Student: The target is 4a-hydroxytetrahydrobiopterin dehydratase from Katanobacteria, or possibly one domain of it: MSDTPTLLSQEVVETFLTAHDGWEFESGERLVRQFWFVDFSDALAFVNKVGDLAVKHDHHPDILLHDWNKVTIRLFTHEVGGISNKDIALAGQINNLLEG

The starting design is a 76-residue minibinder: NELSPKELKALEEYMKQVIIIIEIFAEQDDDRAFEKVAKHVLKKAPKRQAEELVATLRAKYPIFKKEAEAARAAAQ

In silico complex, binder last:
């Protein structure tokens, strides 16, 4: 059981990104993805679903609902000063919310 | 064409962390993400080590076997 985050190297984070096109490595510091919705109601529903995942994983992203129909998610693990396995796991679960 | 001791250590550290992200894919049943990362690793890393890693992880996690079998069936 690993509740302790493991810091991932930049090269490994970039390897992860080859599998998940929507996520970006912002300035080598954060994983970031912007989501666009038809309206504010759908954007807010998505925020609440991400919130449920954050509680389930005990790992909380920065969530920004902005421009009425956009949600930007930023992932970072302060405990290790970078991107950890917790960020990667949450990014994958957030992608699954889209049922793409 | 042969790796120095320093380069071998760096490769081993990279491979250890690649295993971490692939195990997350297994937990999430994300066999497509596995196949994309596997393709990247096979292109980037030395052929022998990359092939051994990918084969080991594919054999270890049944979800990754399902994707390979589905692709084979679809090709027929």
């Amino acid at each position: 059981m690993s509740d302790t985050p493991t810091l991932l190297s930049q090269e490994v984070v970039e390897t992860f990104l080859t599998a998940h096109d929507g996520w970006e490595f912002e300035s080598g510091e954060r994983l970031v993805r912007q989501f666009w919705f038809v309206d504010f109601s759908d954007a807010l529903a998505f925020v609440n679903k991400v919130g449920d995942l954050a509680v389930k994983h005990d790992h909380h992203p920065d969530i920004l609902l902005h421009d009425w129909n956009k949600v930007t998610i930023r992932l970072f693990t302060h405990e290790v000063g970078g991107i950890s396995n917790k960020d990667i796991a949450l990014a994958g679960q957030i992608n699954n919310l889209l049922e793409g | 064409n042969e790796l120095s001791p320093k380069e071998l250590k760096a490769l081993e550290e990279y491979m250890k962390q690649v295993i971490i992200i692939i195990e997350i894919f297994a937990e999430q049943d994300d066999d497509r993400a596995f196949e994309k990362v596997a393709k990247h690793v096979l292109k980037k890393a030395p052929k022998r080590q990359a092939e051994e890693l990918v084969a080991t992880l594919r054999a270890k996690y049944p979800i990754f076997k399902k994707e390979a079998e589905a692709a084979r069936a679809a090709a027929q």

Where do they meet?

Tutor: On a helical face of the target that includes Glu11, Val12, Thr15, Phe16, Thr18, Ala19, Asn85, Ile88, Ala89 and Gly92, bordered by loop residues such as Leu7, Leu8, Ser9 and His20. The binder's first helix presents Tyr14, Gln17, Ile21, Ile24, Phe25 and Gln28; its second adds Lys36, Val37 and His40. All structures and binding outcomes here are computed, not measured.

Student: What does the first step, F25M+K36R, do to the binder?

Tutor: It brings a large predicted loss, so the starting design remains the current lead. Phe25 packs against the target's Phe16, which Met25 only grazes. Arg36 keeps the contact Lys36 makes with target Ala19, adding Thr18 and a salt bridge to Asp21. A new salt bridge is no guarantee of a better design.

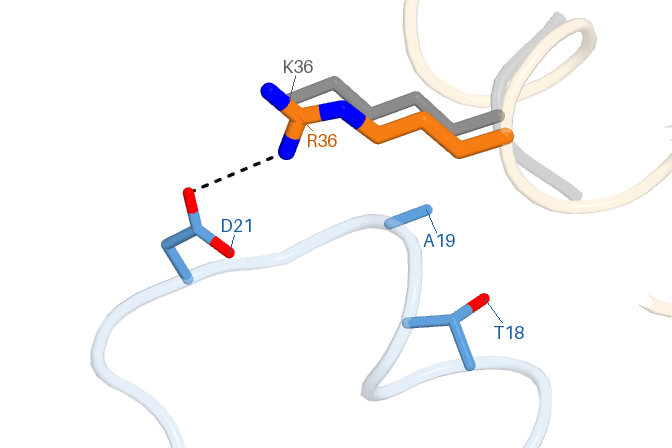
K36R beside target Thr18, Ala19 and Asp21, with the old side chain gray, the new one orange and target residues blue. In every panel, a dashed line is a polar contact in that particular model; the text follows the consensus of the predictions, so the two can differ.

Student: And Y14F+I20V+H40L?

Tutor: That comes out far behind in the prediction, with no reliable placement on the target. Phenylalanine lacks the hydroxyl that lets Tyr14 hydrogen-bond to target Thr15. The step also shortens Ile20, at the interface's edge, and replaces His40, which rests on target Thr15 and Thr18. Any of these could matter.

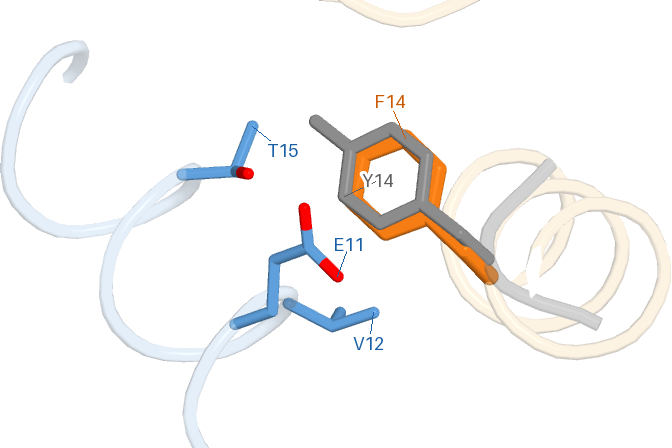
Y14F with target Glu11, Val12 and Thr15.

Student: How does V37I+L53M fare?

Tutor: Predicted affinity decreases sharply. Ile37 keeps valine's contact with target Thr15 and also reaches Ala19, while position 53 stays off the target. The contacts don't explain the drop.

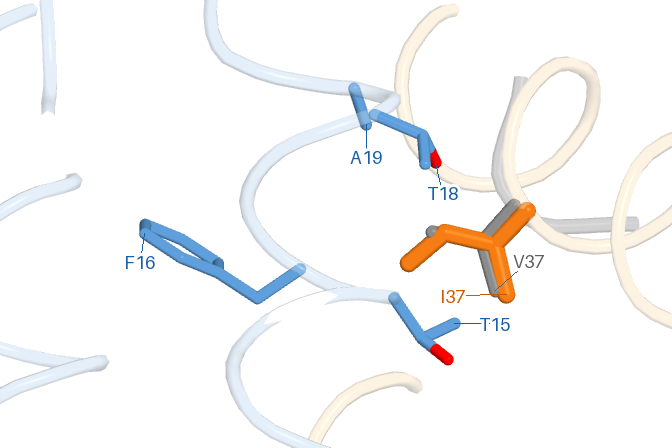
V37I with target Thr15, Phe16, Thr18 and Ala19.

Student: What about I21L+K44A?

Tutor: It is less likely to bind, by the model. Like Ile21, Leu21 lies against target Val12, Phe16 and Ile88, and it adds Thr15. Ala44 gives up lysine's faint touch on target Glu11. Either the different branching or the lost positive charge may be responsible.

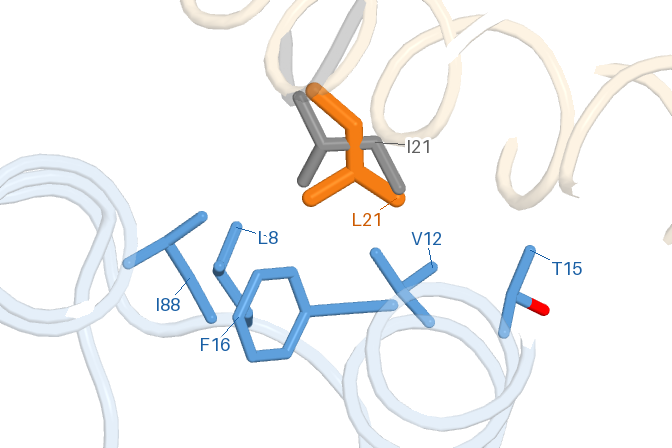
I21L among target Leu8, Val12, Thr15, Phe16 and Ile88.

Student: Next is I24L+K36D.

Tutor: The pair is predicted to be very damaging, and the complex becomes too uncertain to read. In the lead, Ile24 sits on target Asn85, Ile88 and Ala89, where its shape may matter. Aspartate at 36 is short and negative, plausibly a poor match for target Ala19 and nearby Asp21.

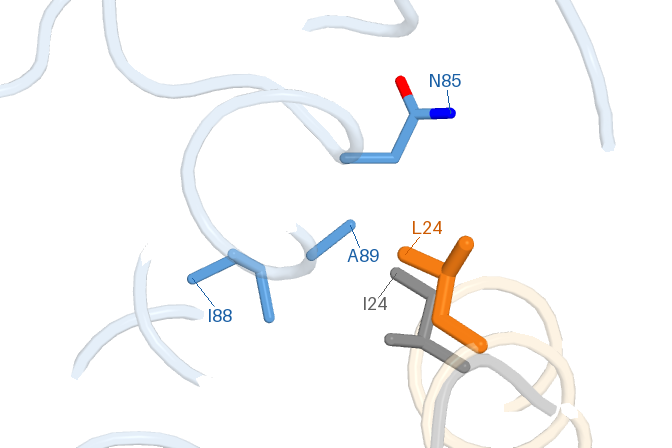
I24L with target Asn85, Ile88 and Ala89.

Student: And I24M+F25L?

Tutor: A large predicted loss. Met24 keeps target Ile88 and Ala89 but trades Asn85 for Met1 and Phe16. Leu25 leaves target Phe16 and merely brushes His20, and the binder's Val37 loses target Thr15. Both replacements are hydrophobic, which suggests that oiliness alone is not enough here.

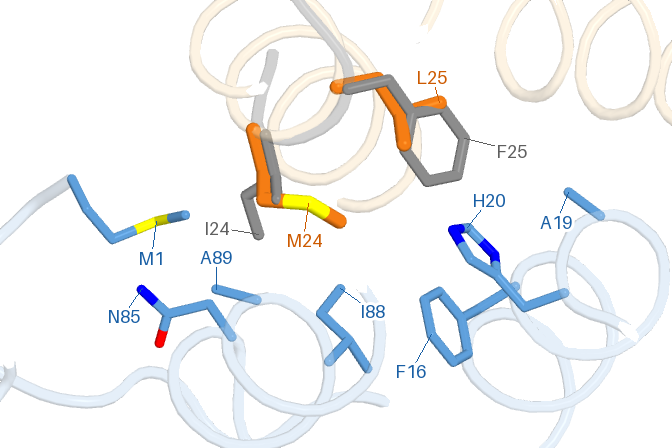
I24M and F25L with target Met1, Phe16, Ala19, His20, Asn85, Ile88 and Ala89.

Student: What happens with E12R+P62A?

Tutor: It comes out ahead in the prediction and becomes the current lead. Neither position holds a steady contact with the target, before or after, though the binder's Phe25 now reaches target His20. Alanine suits a helix better than proline and may steady the third helix, while arginine changes the surface charge. Both explanations are inferences.

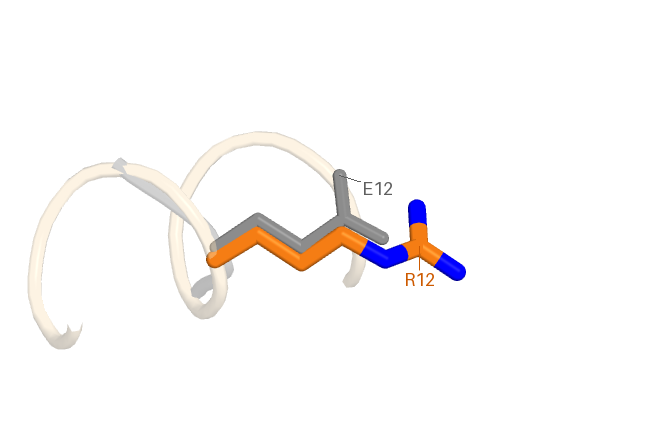
E12R, with no target residue close enough to be drawn.

Student: From that lead, what does Q17E+I20A do?

Tutor: Predicted affinity falls steeply, and no dependable binding arrangement emerges. Gln17 hydrogen-bonds to the backbone of target Leu7 and Ser9 and packs against Leu8 and Val12. Glutamate has a similar shape but cannot donate a hydrogen bond. Ala20 also removes most of a side chain that skims target Thr6, Leu8 and Asn85.

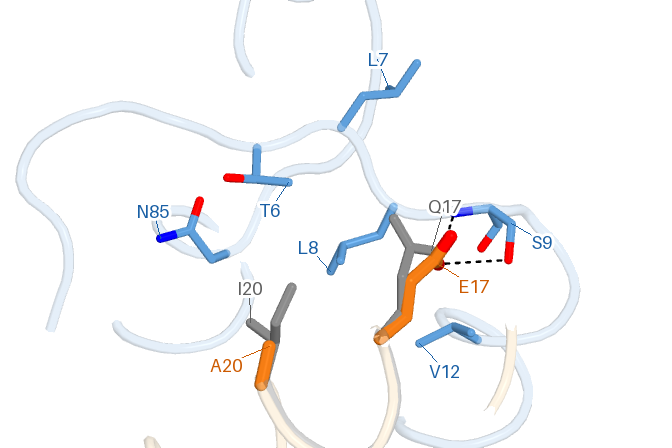
Q17E and I20A with target Thr6, Leu7, Leu8, Ser9, Val12 and Asn85.

Student: How about Y14E+Q17E+Q28F?

Tutor: This is far less likely to bind, by the model, which cannot place it with confidence. Tyr14, lying across target Glu11, Val12 and Thr15, becomes an acid that may repel Glu11. Gln17 loses its amide, as does Gln28, which hydrogen-bonds to the backbone of target Ala89 and rests on Gly92.

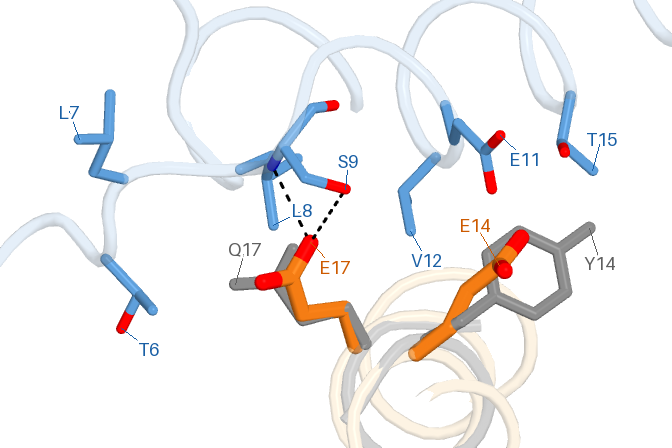
Q17E and Y14E with target Thr6, Leu7, Leu8, Ser9, Glu11, Val12 and Thr15.

Student: And Y14K+Q17M?

Tutor: It falls well behind in the prediction, again without a trustworthy complex. Lysine could pair with target Glu11 but lacks tyrosine's flat ring, and methionine cannot reproduce glutamine's hydrogen bonds to the target backbone.

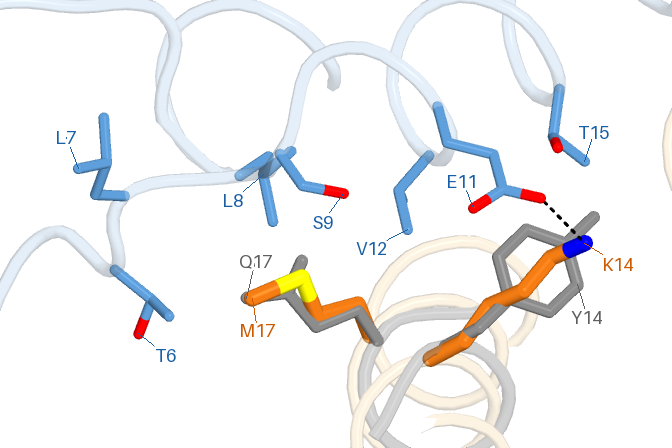
Q17M and Y14K with target Thr6, Leu7, Leu8, Ser9, Glu11, Val12 and Thr15.

Student: What comes of Q17L+K36Y?

Tutor: A heavy predicted loss, with the binder's position unresolved. Leucine offers the target's Leu7 and Ser9 backbone no polar partner, and tyrosine puts a bulky ring where flexible Lys36 meets target Ala19. Their effects can't be separated.

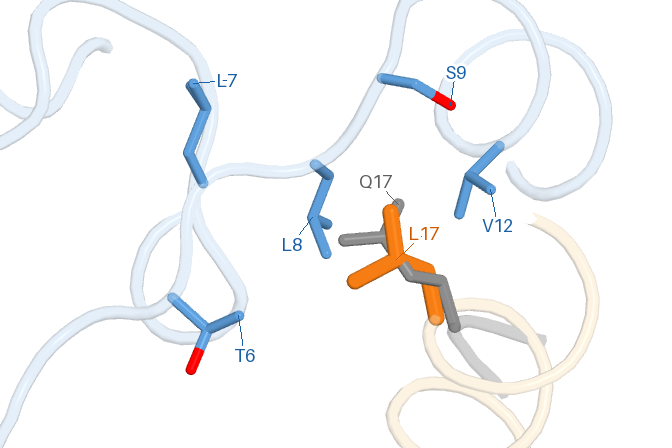
Q17L with target Thr6, Leu7, Leu8, Ser9 and Val12.

Student: Now V18A+A33V.

Tutor: Predicted affinity decreases. Position 18 barely reaches target Val12 either way, and Val33 adds a light touch on target Phe16 to those on Ala19 and His20. Elsewhere, Phe25 gains target Ile88 and Gly92, but Ile21 loses target Phe16, Ile24 loses Ile88, and His40 loses Thr15. Small size changes at the margin may be shifting how the helices sit.

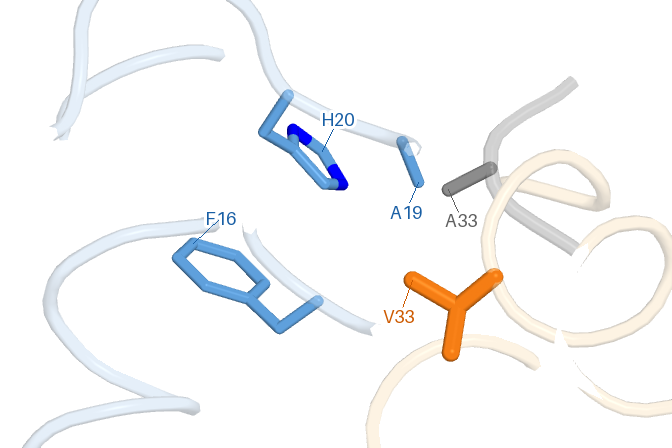
A33V with target Phe16, Ala19 and His20.

Student: What about Y14V+I24N?

Tutor: It is predicted to be severely damaging. Val14 keeps only target Glu11, losing Val12, Thr15 and the hydrogen bond. Asn24 stays against target Ile88 and Ala89 but loses Asn85. Both changes probably leave nonpolar target surface less well covered.

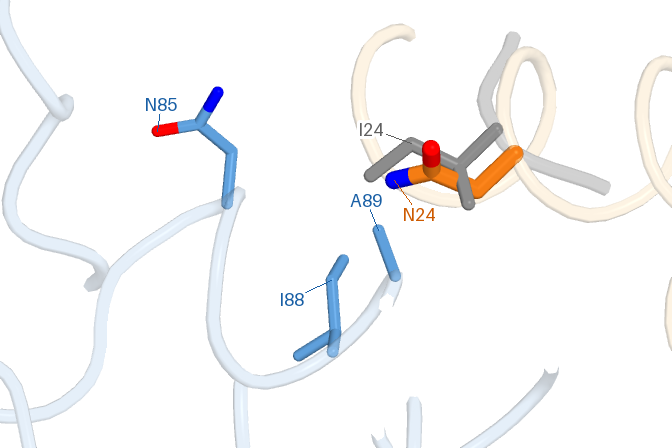
I24N with target Asn85, Ile88 and Ala89.

Student: And K16E+A45V+L53A?

Tutor: A predicted gain, making this the current lead, with E12R+P62A retained. None of these positions steadily touches the target in either version, and the binder's Phe25 lets go of target His20, so the contacts offer no clear explanation. Glu16 might pair with the binder's own Arg12, a helical turn away, but no single mutation can take the credit.

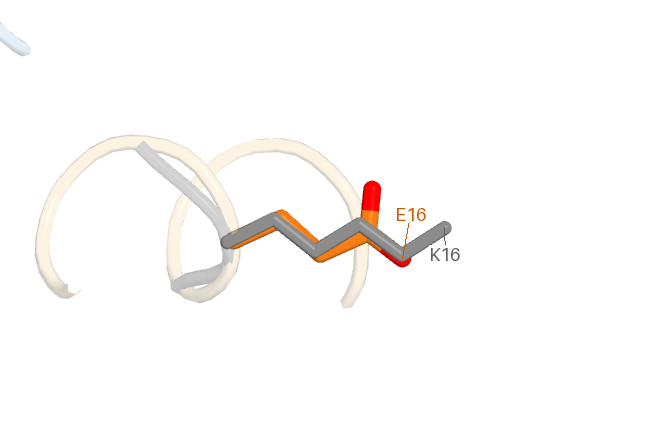
K16E, with no target residue near enough to be drawn.

Student: On that background, how does Y14K+V37A do?

Tutor: It comes out far behind in the prediction. Lys14 forms a salt bridge with target Glu11 but gives up Val12 and Thr15. Meanwhile the binder's Lys44 loses the salt bridge it makes to Glu11 in the lead, so one lysine seems simply to displace another. Ala37 hardly reaches target Thr15, where valine packs.

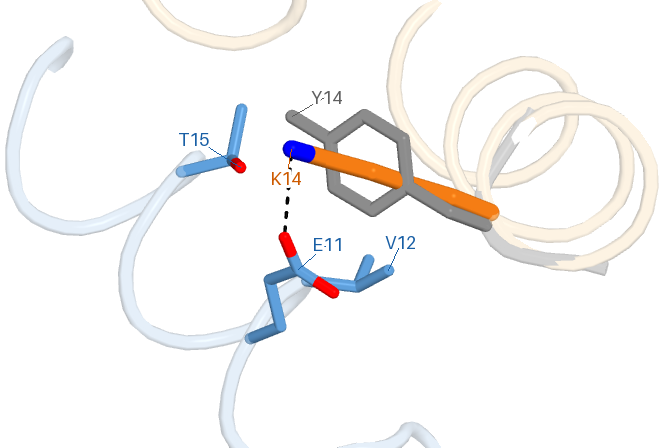
Y14K with target Glu11, Val12 and Thr15.

Student: What does F25M+K36I do?

Tutor: It is predicted to be tolerated, with no real change, so the lead stays. Met25 again only grazes target Phe16, while Ile36 packs against target Ala19 and adds Thr18. F25M is therefore not always costly. The contrast with F25M+K36R may reflect position 36, though the background differs too.

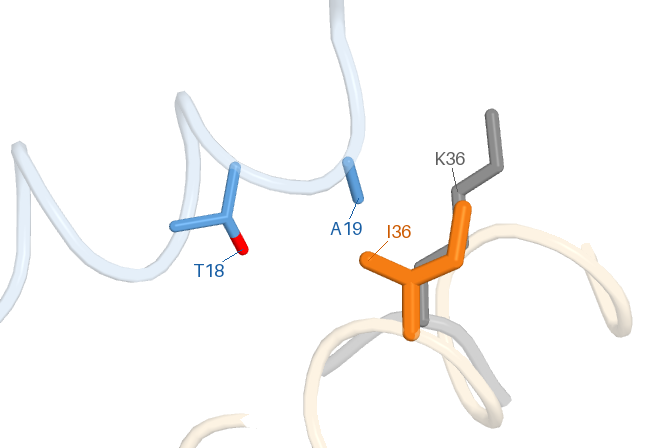
K36I with target Thr18 and Ala19.

Student: And Q17M+E27K?

Tutor: The model makes it less likely to bind. Met17 lies against target Leu8, Ser9 and Val12 without glutamine's backbone hydrogen bonds, and Lys27 drops the contact Glu27 has with target Met1. Filling the space at 17 may not substitute for satisfying that backbone.

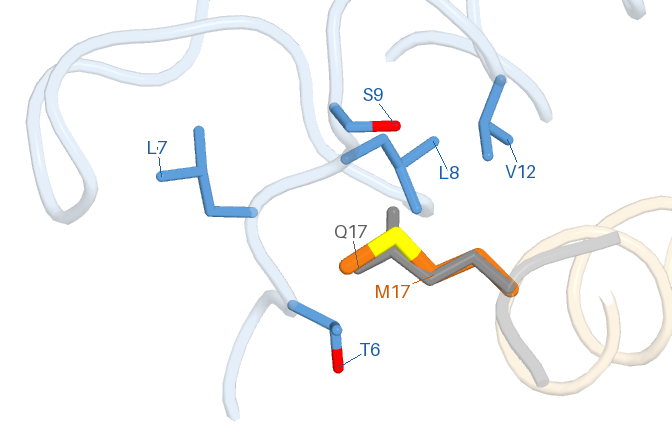
Q17M with target Thr6, Leu7, Leu8, Ser9 and Val12.

Student: How about K36L+K44R?

Tutor: It comes out level in the prediction and is not carried forward. Leu36 still rests on target Ala19, suggesting that this contact needs an aliphatic chain more than a charge. Arg44 preserves lysine's packing and salt bridge with target Glu11.

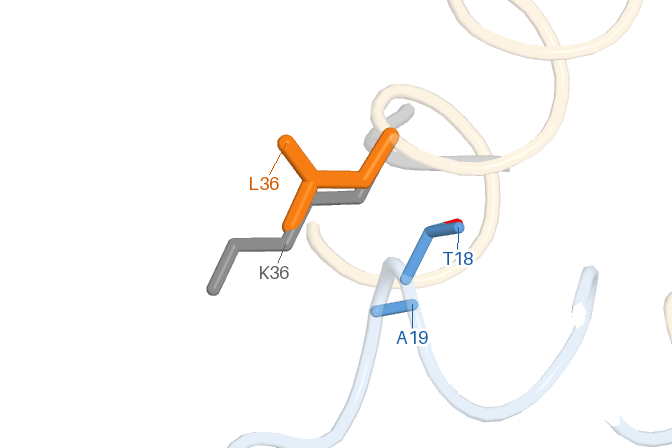
K36L with target Thr18 and Ala19.

Student: What about Q17M+I20V?

Tutor: Predicted affinity decreases greatly. Met17 again packs without the hydrogen bonds, and Val20 withdraws from target Thr6 and Leu8, only brushing Asn85. The loss exceeds that of Q17M+E27K on the same lead, hinting that the binder's Ile20 matters more than its light contacts suggest.

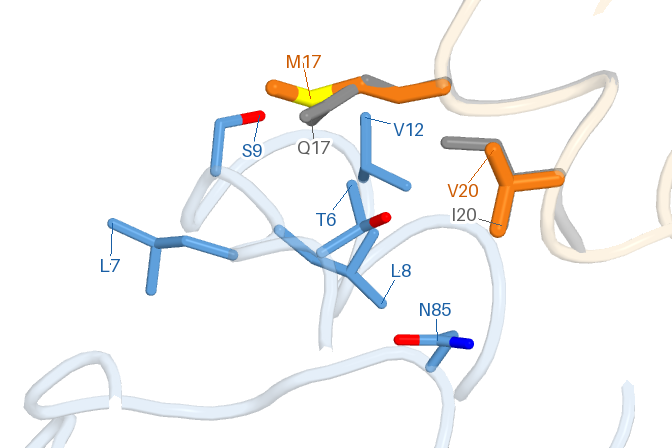
Q17M and I20V with target Thr6, Leu7, Leu8, Ser9, Val12 and Asn85.

Student: Which design is best overall?

Tutor: The one carrying E12R+K16E+A45V+L53A+P62A: NELSPKELKALREYMEQVIIIIEIFAEQDDDRAFEKVAKHVLKKVPKRQAEEAVATLRAKYAIFKKEAEAARAAAQ

It comes out far ahead of the start in the prediction, with a confidently modelled interface, although none of its mutations steadily contacts the target.

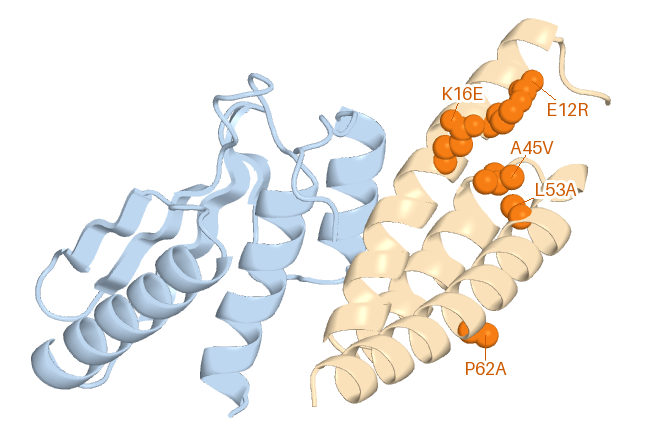
The whole final complex, with the target pale blue, the binder pale orange and side chains that differ from the start as orange spheres.

Student: So what does this target want from a binder?

Tutor: The predictions favor keeping the first helix's binding face. That means Tyr14, with a ring for target Val12 and a hydroxyl for Thr15, and amides at 17 and 28 for the target backbone at Leu7, Ser9 and Ala89. Between them, they favor isoleucine at 21 against target Phe16, at 24 against Ile88 and Ala89, and at 20 on the rim. Phe25 also meets target Phe16, though methionine can be tolerated there.

On the second helix, they favor Val37 and His40 over target Thr15, a positive residue at 44 for target Glu11, and lysine, isoleucine or leucine at 36 against target Ala19.

They disfavor replacing Tyr14, Gln17 or Ile24, shortening Ile20, resizing Val37, and trading packing for a salt bridge. Because the mutations come in groups, each preference is an inference. The predicted gains come from keeping the interface residues and adjusting the binder around them.